Q: The target is the bacterial sulfur carrier protein ThiS: MISLTVNGRNLQFDEELSGSQLLEKLDRNAKTLVIEHNGKIIPVAEFLESMVRDGDELELVTLVGGG

The starting nanobody, numbered sequentially, is: QVQLQESGGGLVQAGGSLRLSCAASGSVISRSSTTWYRQAPGKQREWVATMFRSGNVYYASSVEGRFTLSRDNAKNTVYLQMNSLKPEDTAVYYCNLLLDDKHYWGQGTQVTVSS

The two are predicted to dock like this:
């Protein structure tokens, strides 16, 4: 069981997951996002391959018209 | 209902500077992400820069080093400082605010850079 903060909201998952698995579960399109992970801005490609762990803070900003 | 008003656009010579403002109704800037877009005639809307709720900013490569996005939470306003302007920066600039998974838009402000 892990707890994440995504855009200021607390979400729970059964286990640690990759960035790609998280976006899939949240029904988010990676091509339309800019991402801050634990206070760091990271490229989407890097995020997709990273692991998301208990206590992580994520800001997922959807770009409109640009994706 | 959040309302956004862009201002500060105008005509400027190449190499010049402008500062755009995006003023929001209500005390929402500190709790939201703000994104600037631009759209030149006949082109698709282009992402310019995003300020996350943390205050960290991510810029498009075409403007990095020339544009600076900042905010004044007390005035509930976001600023886009545009330096070293080029004719290709000519566009209508739009402010977008993302709050609680909802997007709010201003009407846009025209920036024209003459050669």
């Amino acid at each position: 069981m892990i707890s994440l903060t995504v855009n200021g909201r607390n979400l729970q998952f059964d286990e640690e997951l990759s960035g790609s698995q998280l976006l899939e579960k949240l029904d988010r399109n990676a091509k339309t996002l800019v991402i801050e992970h634990n206070g760091k801005i990271i490229p989407v490609a890097e995020f997709l391959e990273s692991m998301v762990r208990d206590g992580d803070e994520l800001e997922l900003v959807t770009l409109v018209g640009g994706g | 209902q959040v309302q956004l008003q862009e201002s500060g656009g105008g005509l400027v010579q190449a190499g010049g500077s402008l500062r755009l403002s995006c003023a929001a109704s209500g005390s929402v800037i500190s709790r939201s992400s703000t994104t600037w877009y631009r759209q030149a005639p006949g082109k698709q809307r282009e992402w310019v820069a995003t300020m996350f709720r943390s205050g960290n900013v991510y810029y498009a490569s075409s403007v990095e080093g020339r544009f600076t996005l900042s905010r004044d939470n007390a005035k509930n306003t976001v600023y886009l400082q545009m330096n070293s302007l080029k004719p290709e920066d000519t566009a209508v600039y739009y402010c977008n605010l993302l709050l609680d998974d909802k997007h709010y838009w201003g009407q846009g402000t025209q920036v024209t850079v003459s050669s």

A: Every structure and binding outcome here is predicted, not measured.

Q: Does Thr50→Asp + Phe52→Leu in the binder's CDR2 weaken or strengthen its grip?

A: It weakens the predicted grip greatly, and no reliable pose emerges. Originally Thr50 rests on target Val34 and Val61, while Phe52 spans those valines, Ile35, Glu36, Ile41 and Glu59. Adding charge and removing a ring probably suits this largely hydrophobic patch poorly.

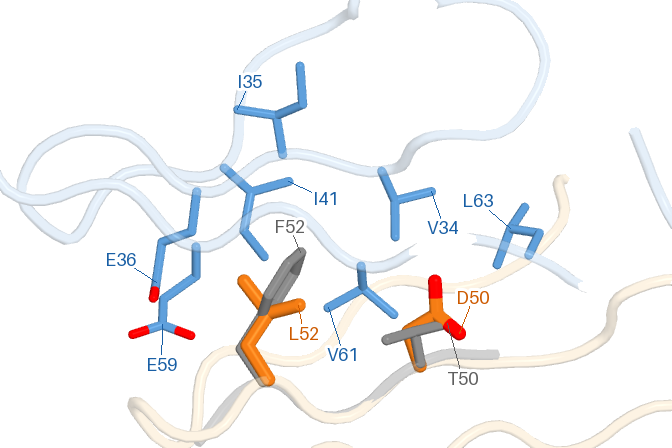
Thr50→Asp + Phe52→Leu overlaid on the earlier pose near target Val34, Ile41 and Val61, with old side chains gray, new ones orange and target residues blue. Dashes in these pictures mark polar contacts in a single prediction; only those that persist from model to model count as bonds in the text.

Q: Is the Ser32→Gly + Leu98→Phe mutant a stronger binder?

A: Yes, it is predicted stronger and becomes the current lead. In CDR3, Phe98 keeps leucine's contact with target Val61 and also reaches Thr62, plausibly the benefit. Neither residue at CDR1 position 32 touches the target consistently. Binder Thr50 loses target Val61, and binder Asp101 loses target Arg9.

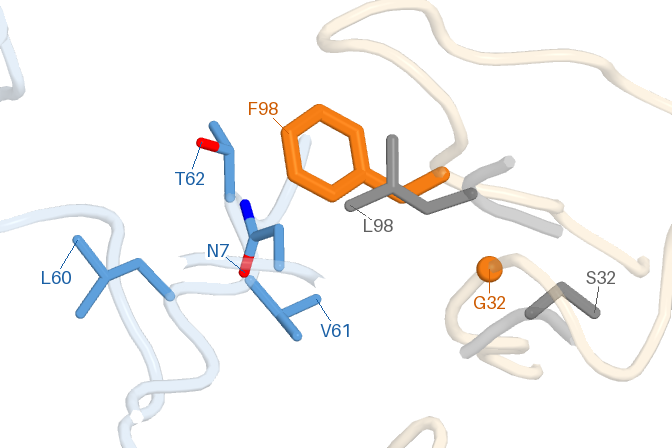
Ser32→Gly + Leu98→Phe, with target Val61 and Thr62.

Q: Is this binder improved by Phe52→Leu + Asp101→Asn?

A: It appears not; predicted binding worsens sharply. Leu52 gives up target Val34, Ile35 and Glu59, and binder Thr50 also leaves Val34. In CDR3, neutral Asn101 cannot keep aspartate's salt bridge to target Arg28. Either substitution could be responsible.

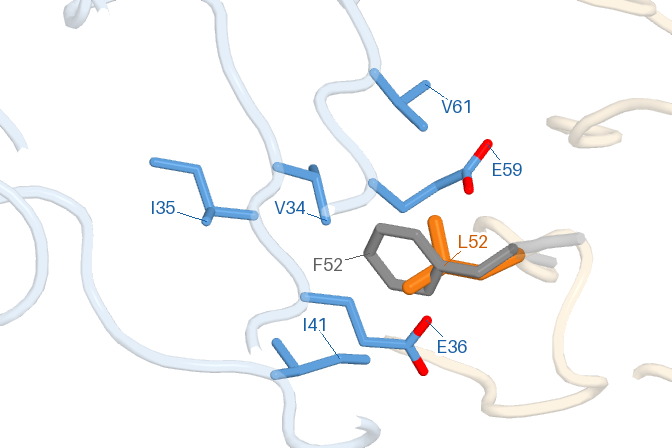
Phe52→Leu, with target Val34, Ile35, Glu59 and Val61.

Q: Could Ser33→Ala + Ser54→Lys cost the binder some grip?

A: No, the modelled grip tightens, making this the current lead. In CDR1, Ala33 still lies against target Val61, a natural partner for a methyl group. In CDR2, Lys54 trades serine's hydrogen bond to target Glu36 for a salt bridge with Glu57. Both could help.

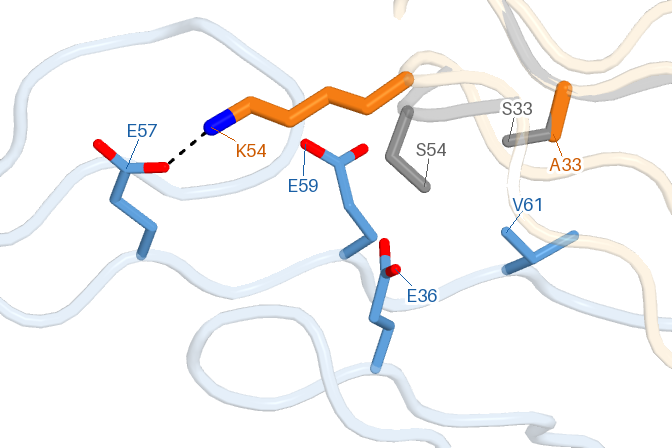
Ser33→Ala + Ser54→Lys, with target Glu36, Glu57 and Val61.

Q: Does Val57→Ala + Asp100→Glu reduce binding?

A: No, predicted binding holds, and the current lead stays. Binder position 57 only grazes target Ile41 either way. In CDR3, Glu100 loses the salt bridge aspartate makes with target Arg9, suggesting that this pairing is dispensable.

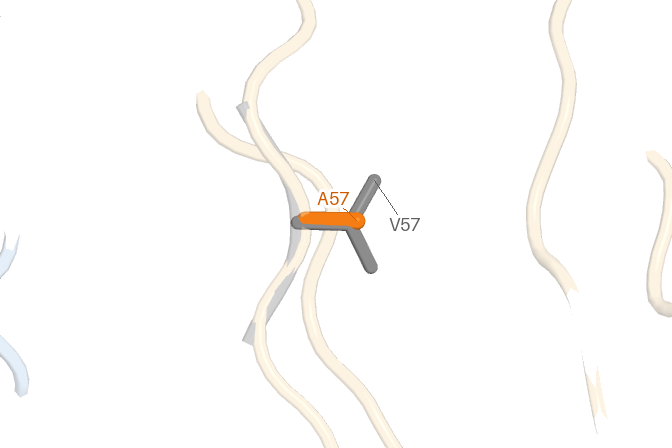
Val57→Ala, with no target residue close enough to draw.

Q: Would Arg53→Leu + Asp101→Glu be a step backward?

A: Yes, computed binding falls steeply. In CDR2, Arg53 lies against target Asn7 and Glu59, forming a salt bridge with the latter; leucine offers only a backbone hydrogen bond to Glu59. Glu101 keeps the bridge to target Arg28 and adds a hydrogen bond to Asn7, so losing arginine seems the likelier cause.

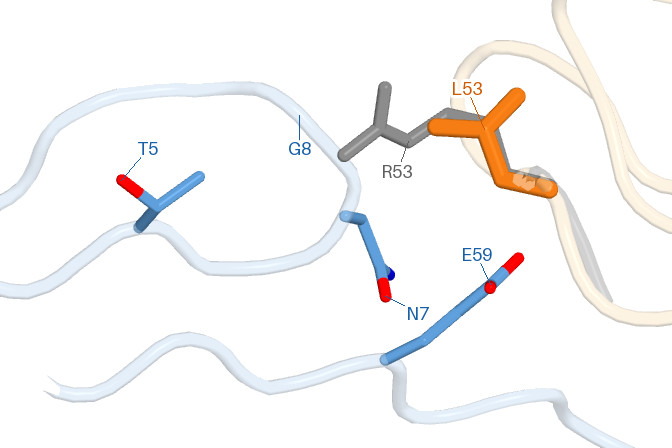
Arg53→Leu, with target Asn7 and Glu59.

Q: Does Phe52→Leu + Tyr58→Arg weaken or strengthen the grip?

A: It weakens it considerably in the prediction. Leu52 misses target Ile35 and Glu59. In CDR2, Tyr58 covers target Val34 and Ile41, whereas arginine touches only Ile41. Both substitutions thin the packing, and one brings charge to a nonpolar spot.

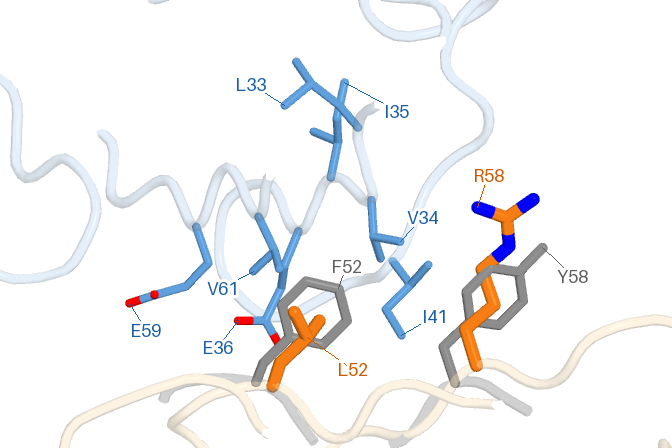
Phe52→Leu + Tyr58→Arg, with target Val34, Ile35, Ile41 and Glu59.

Q: Is the Arg53→Leu + Asn56→Tyr mutant a stronger binder?

A: No, it is predicted to be much weaker. Leu53 cannot form the salt bridge to target Glu59. In CDR2, Asn56 hydrogen-bonds to target Glu36 and the Gly39 backbone and touches Ile41; tyrosine merely leans on Glu36 and Gly39. A new backbone hydrogen bond from binder Lys54 to target Glu59 apparently cannot compensate.

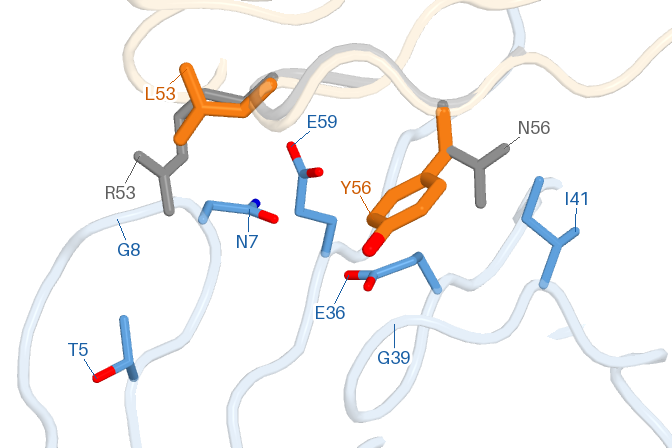
Arg53→Leu + Asn56→Tyr, with target Glu36, Gly39 and Glu59.

Q: Is the binder improved by Arg53→His + Tyr58→Trp?

A: It appears not; modelled binding is far worse. His53 hydrogen-bonds to target Glu59 but loses the salt bridge and the Asn7 contact. Trp58 keeps target Val34 and Ile41 and adds Ile42. Hydrogen bonding may be a poor substitute for arginine's charge and reach, though tryptophan's bulk could also hurt.

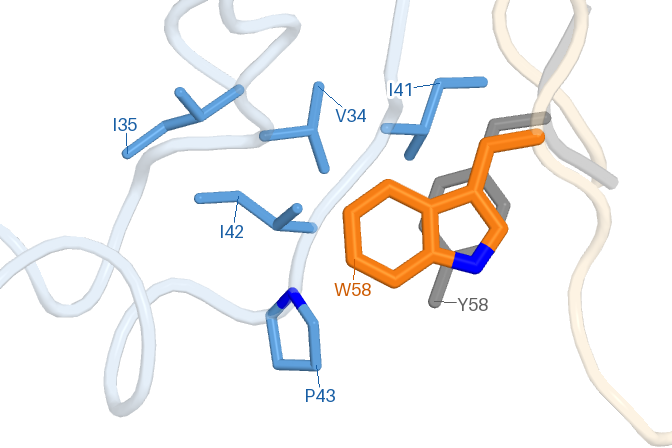
Tyr58→Trp, with target Val34, Ile41 and Ile42.

Q: Could Arg53→Ala + Asp101→Gly cost some grip?

A: Yes, the computed grip loosens greatly. The salt bridges to target Glu59 and Arg28 both vanish, which probably explains it. Ala53 has just a backbone hydrogen bond to Glu59 and Gly101 has no lasting contact, although binder Asn56 now packs against target Glu36.

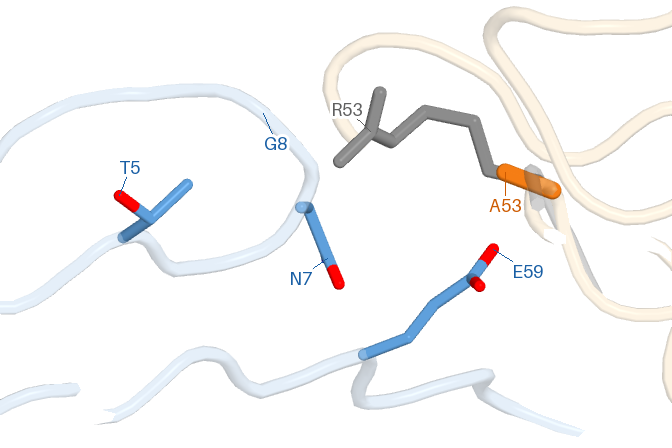
Arg53→Ala, with target Asn7 and Glu59.

Q: Does Phe52→Leu + Arg53→Lys reduce binding?

A: Yes, predicted binding drops heavily. Leu52 loses target Val34 and Ile35. Lys53, though positive, touches target Glu59 without a salt bridge and leaves Asn7. That pairing may depend on arginine's longer, forked side chain.

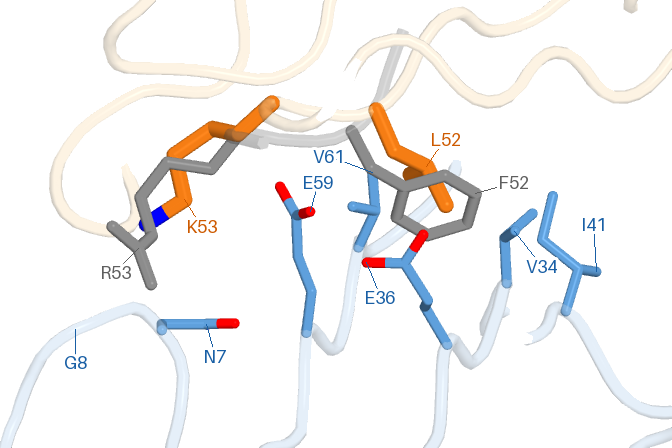
Phe52→Leu + Arg53→Lys, with target Asn7, Val34 and Glu59.

Q: Would Lys54→Ser + Phe98→Leu be a step backward?

A: Yes, predicted binding worsens. These reversions give up the bridge to target Glu57 and the packing against Thr62. The old contacts return: binder Ser54, Thr50 and Asp101 meet target Glu36, Val61 and Arg9, respectively. Lys54, Phe98 or both therefore seem to contribute.

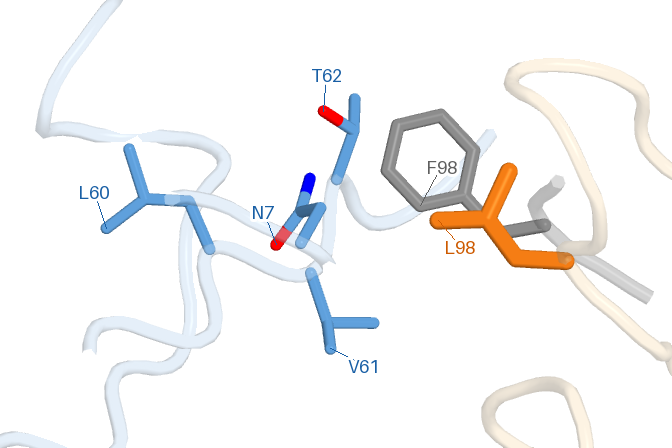
Phe98→Leu, with target Val61 and Thr62.

Q: Does Phe52→Ile + Arg53→Lys weaken or strengthen the grip?

A: The prediction weakens drastically, leaving no trustworthy pose from which to read contacts. Branched isoleucine may be unable to replace the flat ring over target Val34, Ile41 and Val61, but the arginine that pairs with Glu59 is gone too.

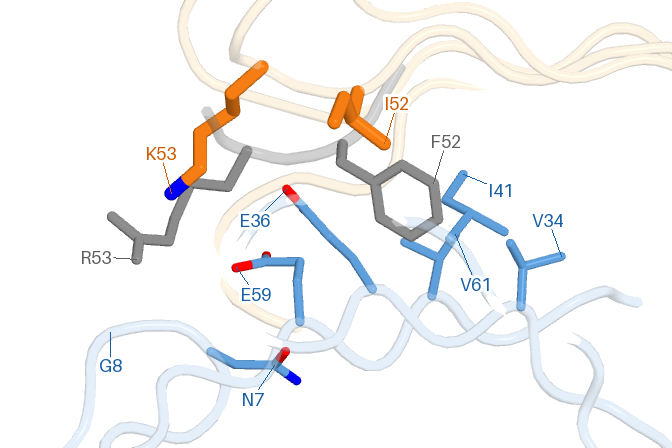
Phe52→Ile + Arg53→Lys, with target Val34, Ile41, Glu59 and Val61.

Q: Is the Phe98→Leu + Asp100→Arg mutant a stronger binder?

A: No, it is expected to be far weaker. Leu98 loses target Thr62, and Arg100 finds no stable partner, although binder Thr50 and Asp101 regain target Val61 and Arg9. Since Glu100 also loses the Arg9 bridge without evident harm, repulsion between the two arginines may be adding to the cost.

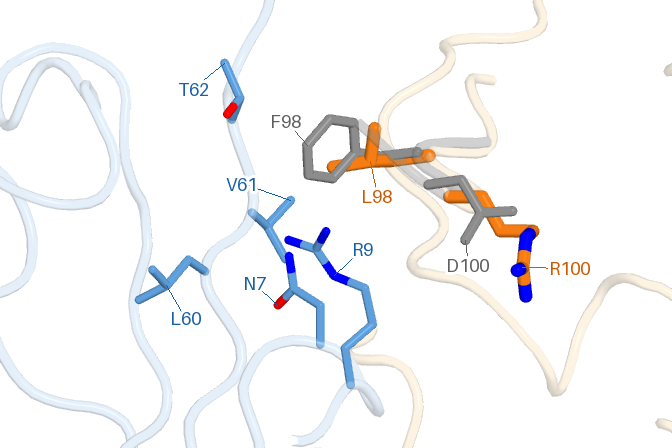
Phe98→Leu + Asp100→Arg, with target Arg9, Val61 and Thr62.

Q: Is the binder improved by Val57→Ala + Tyr58→Leu?

A: It appears so; predicted binding improves, and this becomes the current lead. Ala57 still only brushes target Ile41, and Leu58 touches Val34 and Ile41 just as tyrosine does, so the contacts don't explain the gain. Ala57 already appears in a neutral mutant, which hints that compact, nonpolar leucine is the better fit.

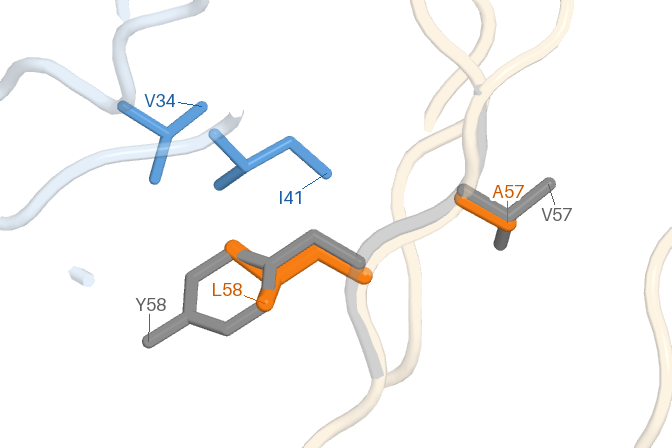
Val57→Ala + Tyr58→Leu, with target Val34 and Ile41.

Q: Could Asn96→Gln + Phe98→Tyr cost some grip?

A: Yes, the modelled grip loosens. CDR3 position 96 scarcely reaches target Val64 either way, Tyr98 keeps Val61 and Thr62, and binder His103 even gains a hydrogen bond to the Thr62 backbone. These contacts leave the loss unexplained.

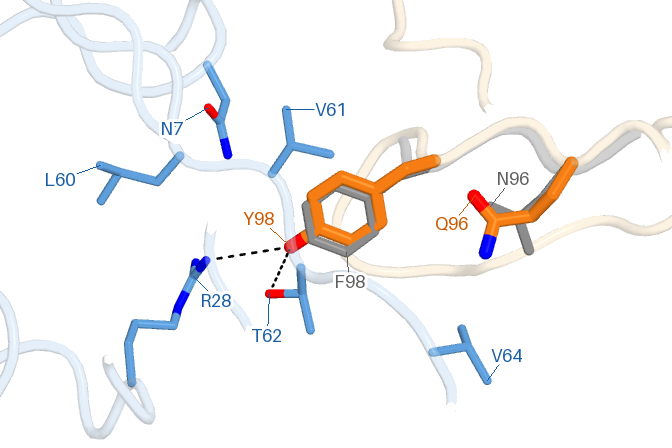
Asn96→Gln + Phe98→Tyr, with target Val61, Thr62 and Val64.

Q: Which design is best overall?

A: The current lead, carrying Ser32→Gly + Ser33→Ala + Ser54→Lys + Val57→Ala + Tyr58→Leu + Leu98→Phe. It has a confidently modelled interface and is predicted to bind far better than the start: QVQLQESGGGLVQAGGSLRLSCAASGSVISRGATTWYRQAPGKQREWVATMFRKGNALYASSVEGRFTLSRDNAKNTVYLQMNSLKPEDTAVYYCNLFLDDKHYWGQGTQVTVSS

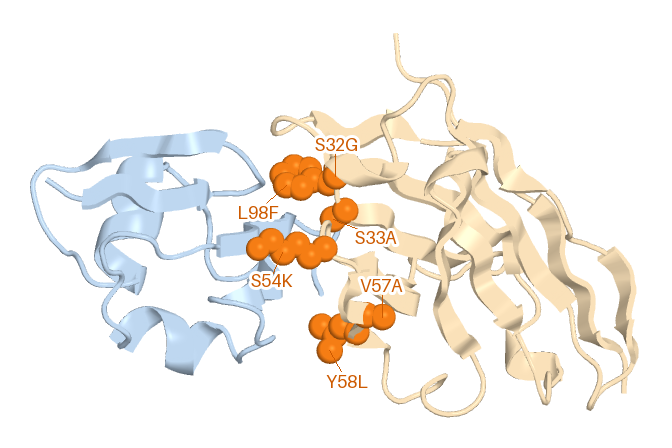
The final complex, with the target pale blue, the binder pale orange and side chains that differ from the start as orange spheres.

Q: What does this target want from a binder?

A: The predictions favor nonpolar cover for its strand residues Val34, Val61 and Thr62 and nearby Ile41, supplied by binder Phe52, Leu58, Phe98 and Ala33. Binder Tyr37, Trp47, His103 and Trp105, never varied, hold the target's Leu63–Val64 stretch.

Around this core, they favor matched polar partners: binder Arg53 for target Glu59, Lys54 for Glu57, Asp101 for Arg28, and Asn56 for Glu36 and the Gly39 backbone.

Above all, they favor keeping binder Phe52 and Arg53, since every mutant replacing either fares far worse, even with similar side chains. They also discourage charge at binder positions 50 and 58, arginine at 100, tyrosine at 56 or 98, and neutralizing 101. All substitutions come in pairs, so these individual preferences remain inferences.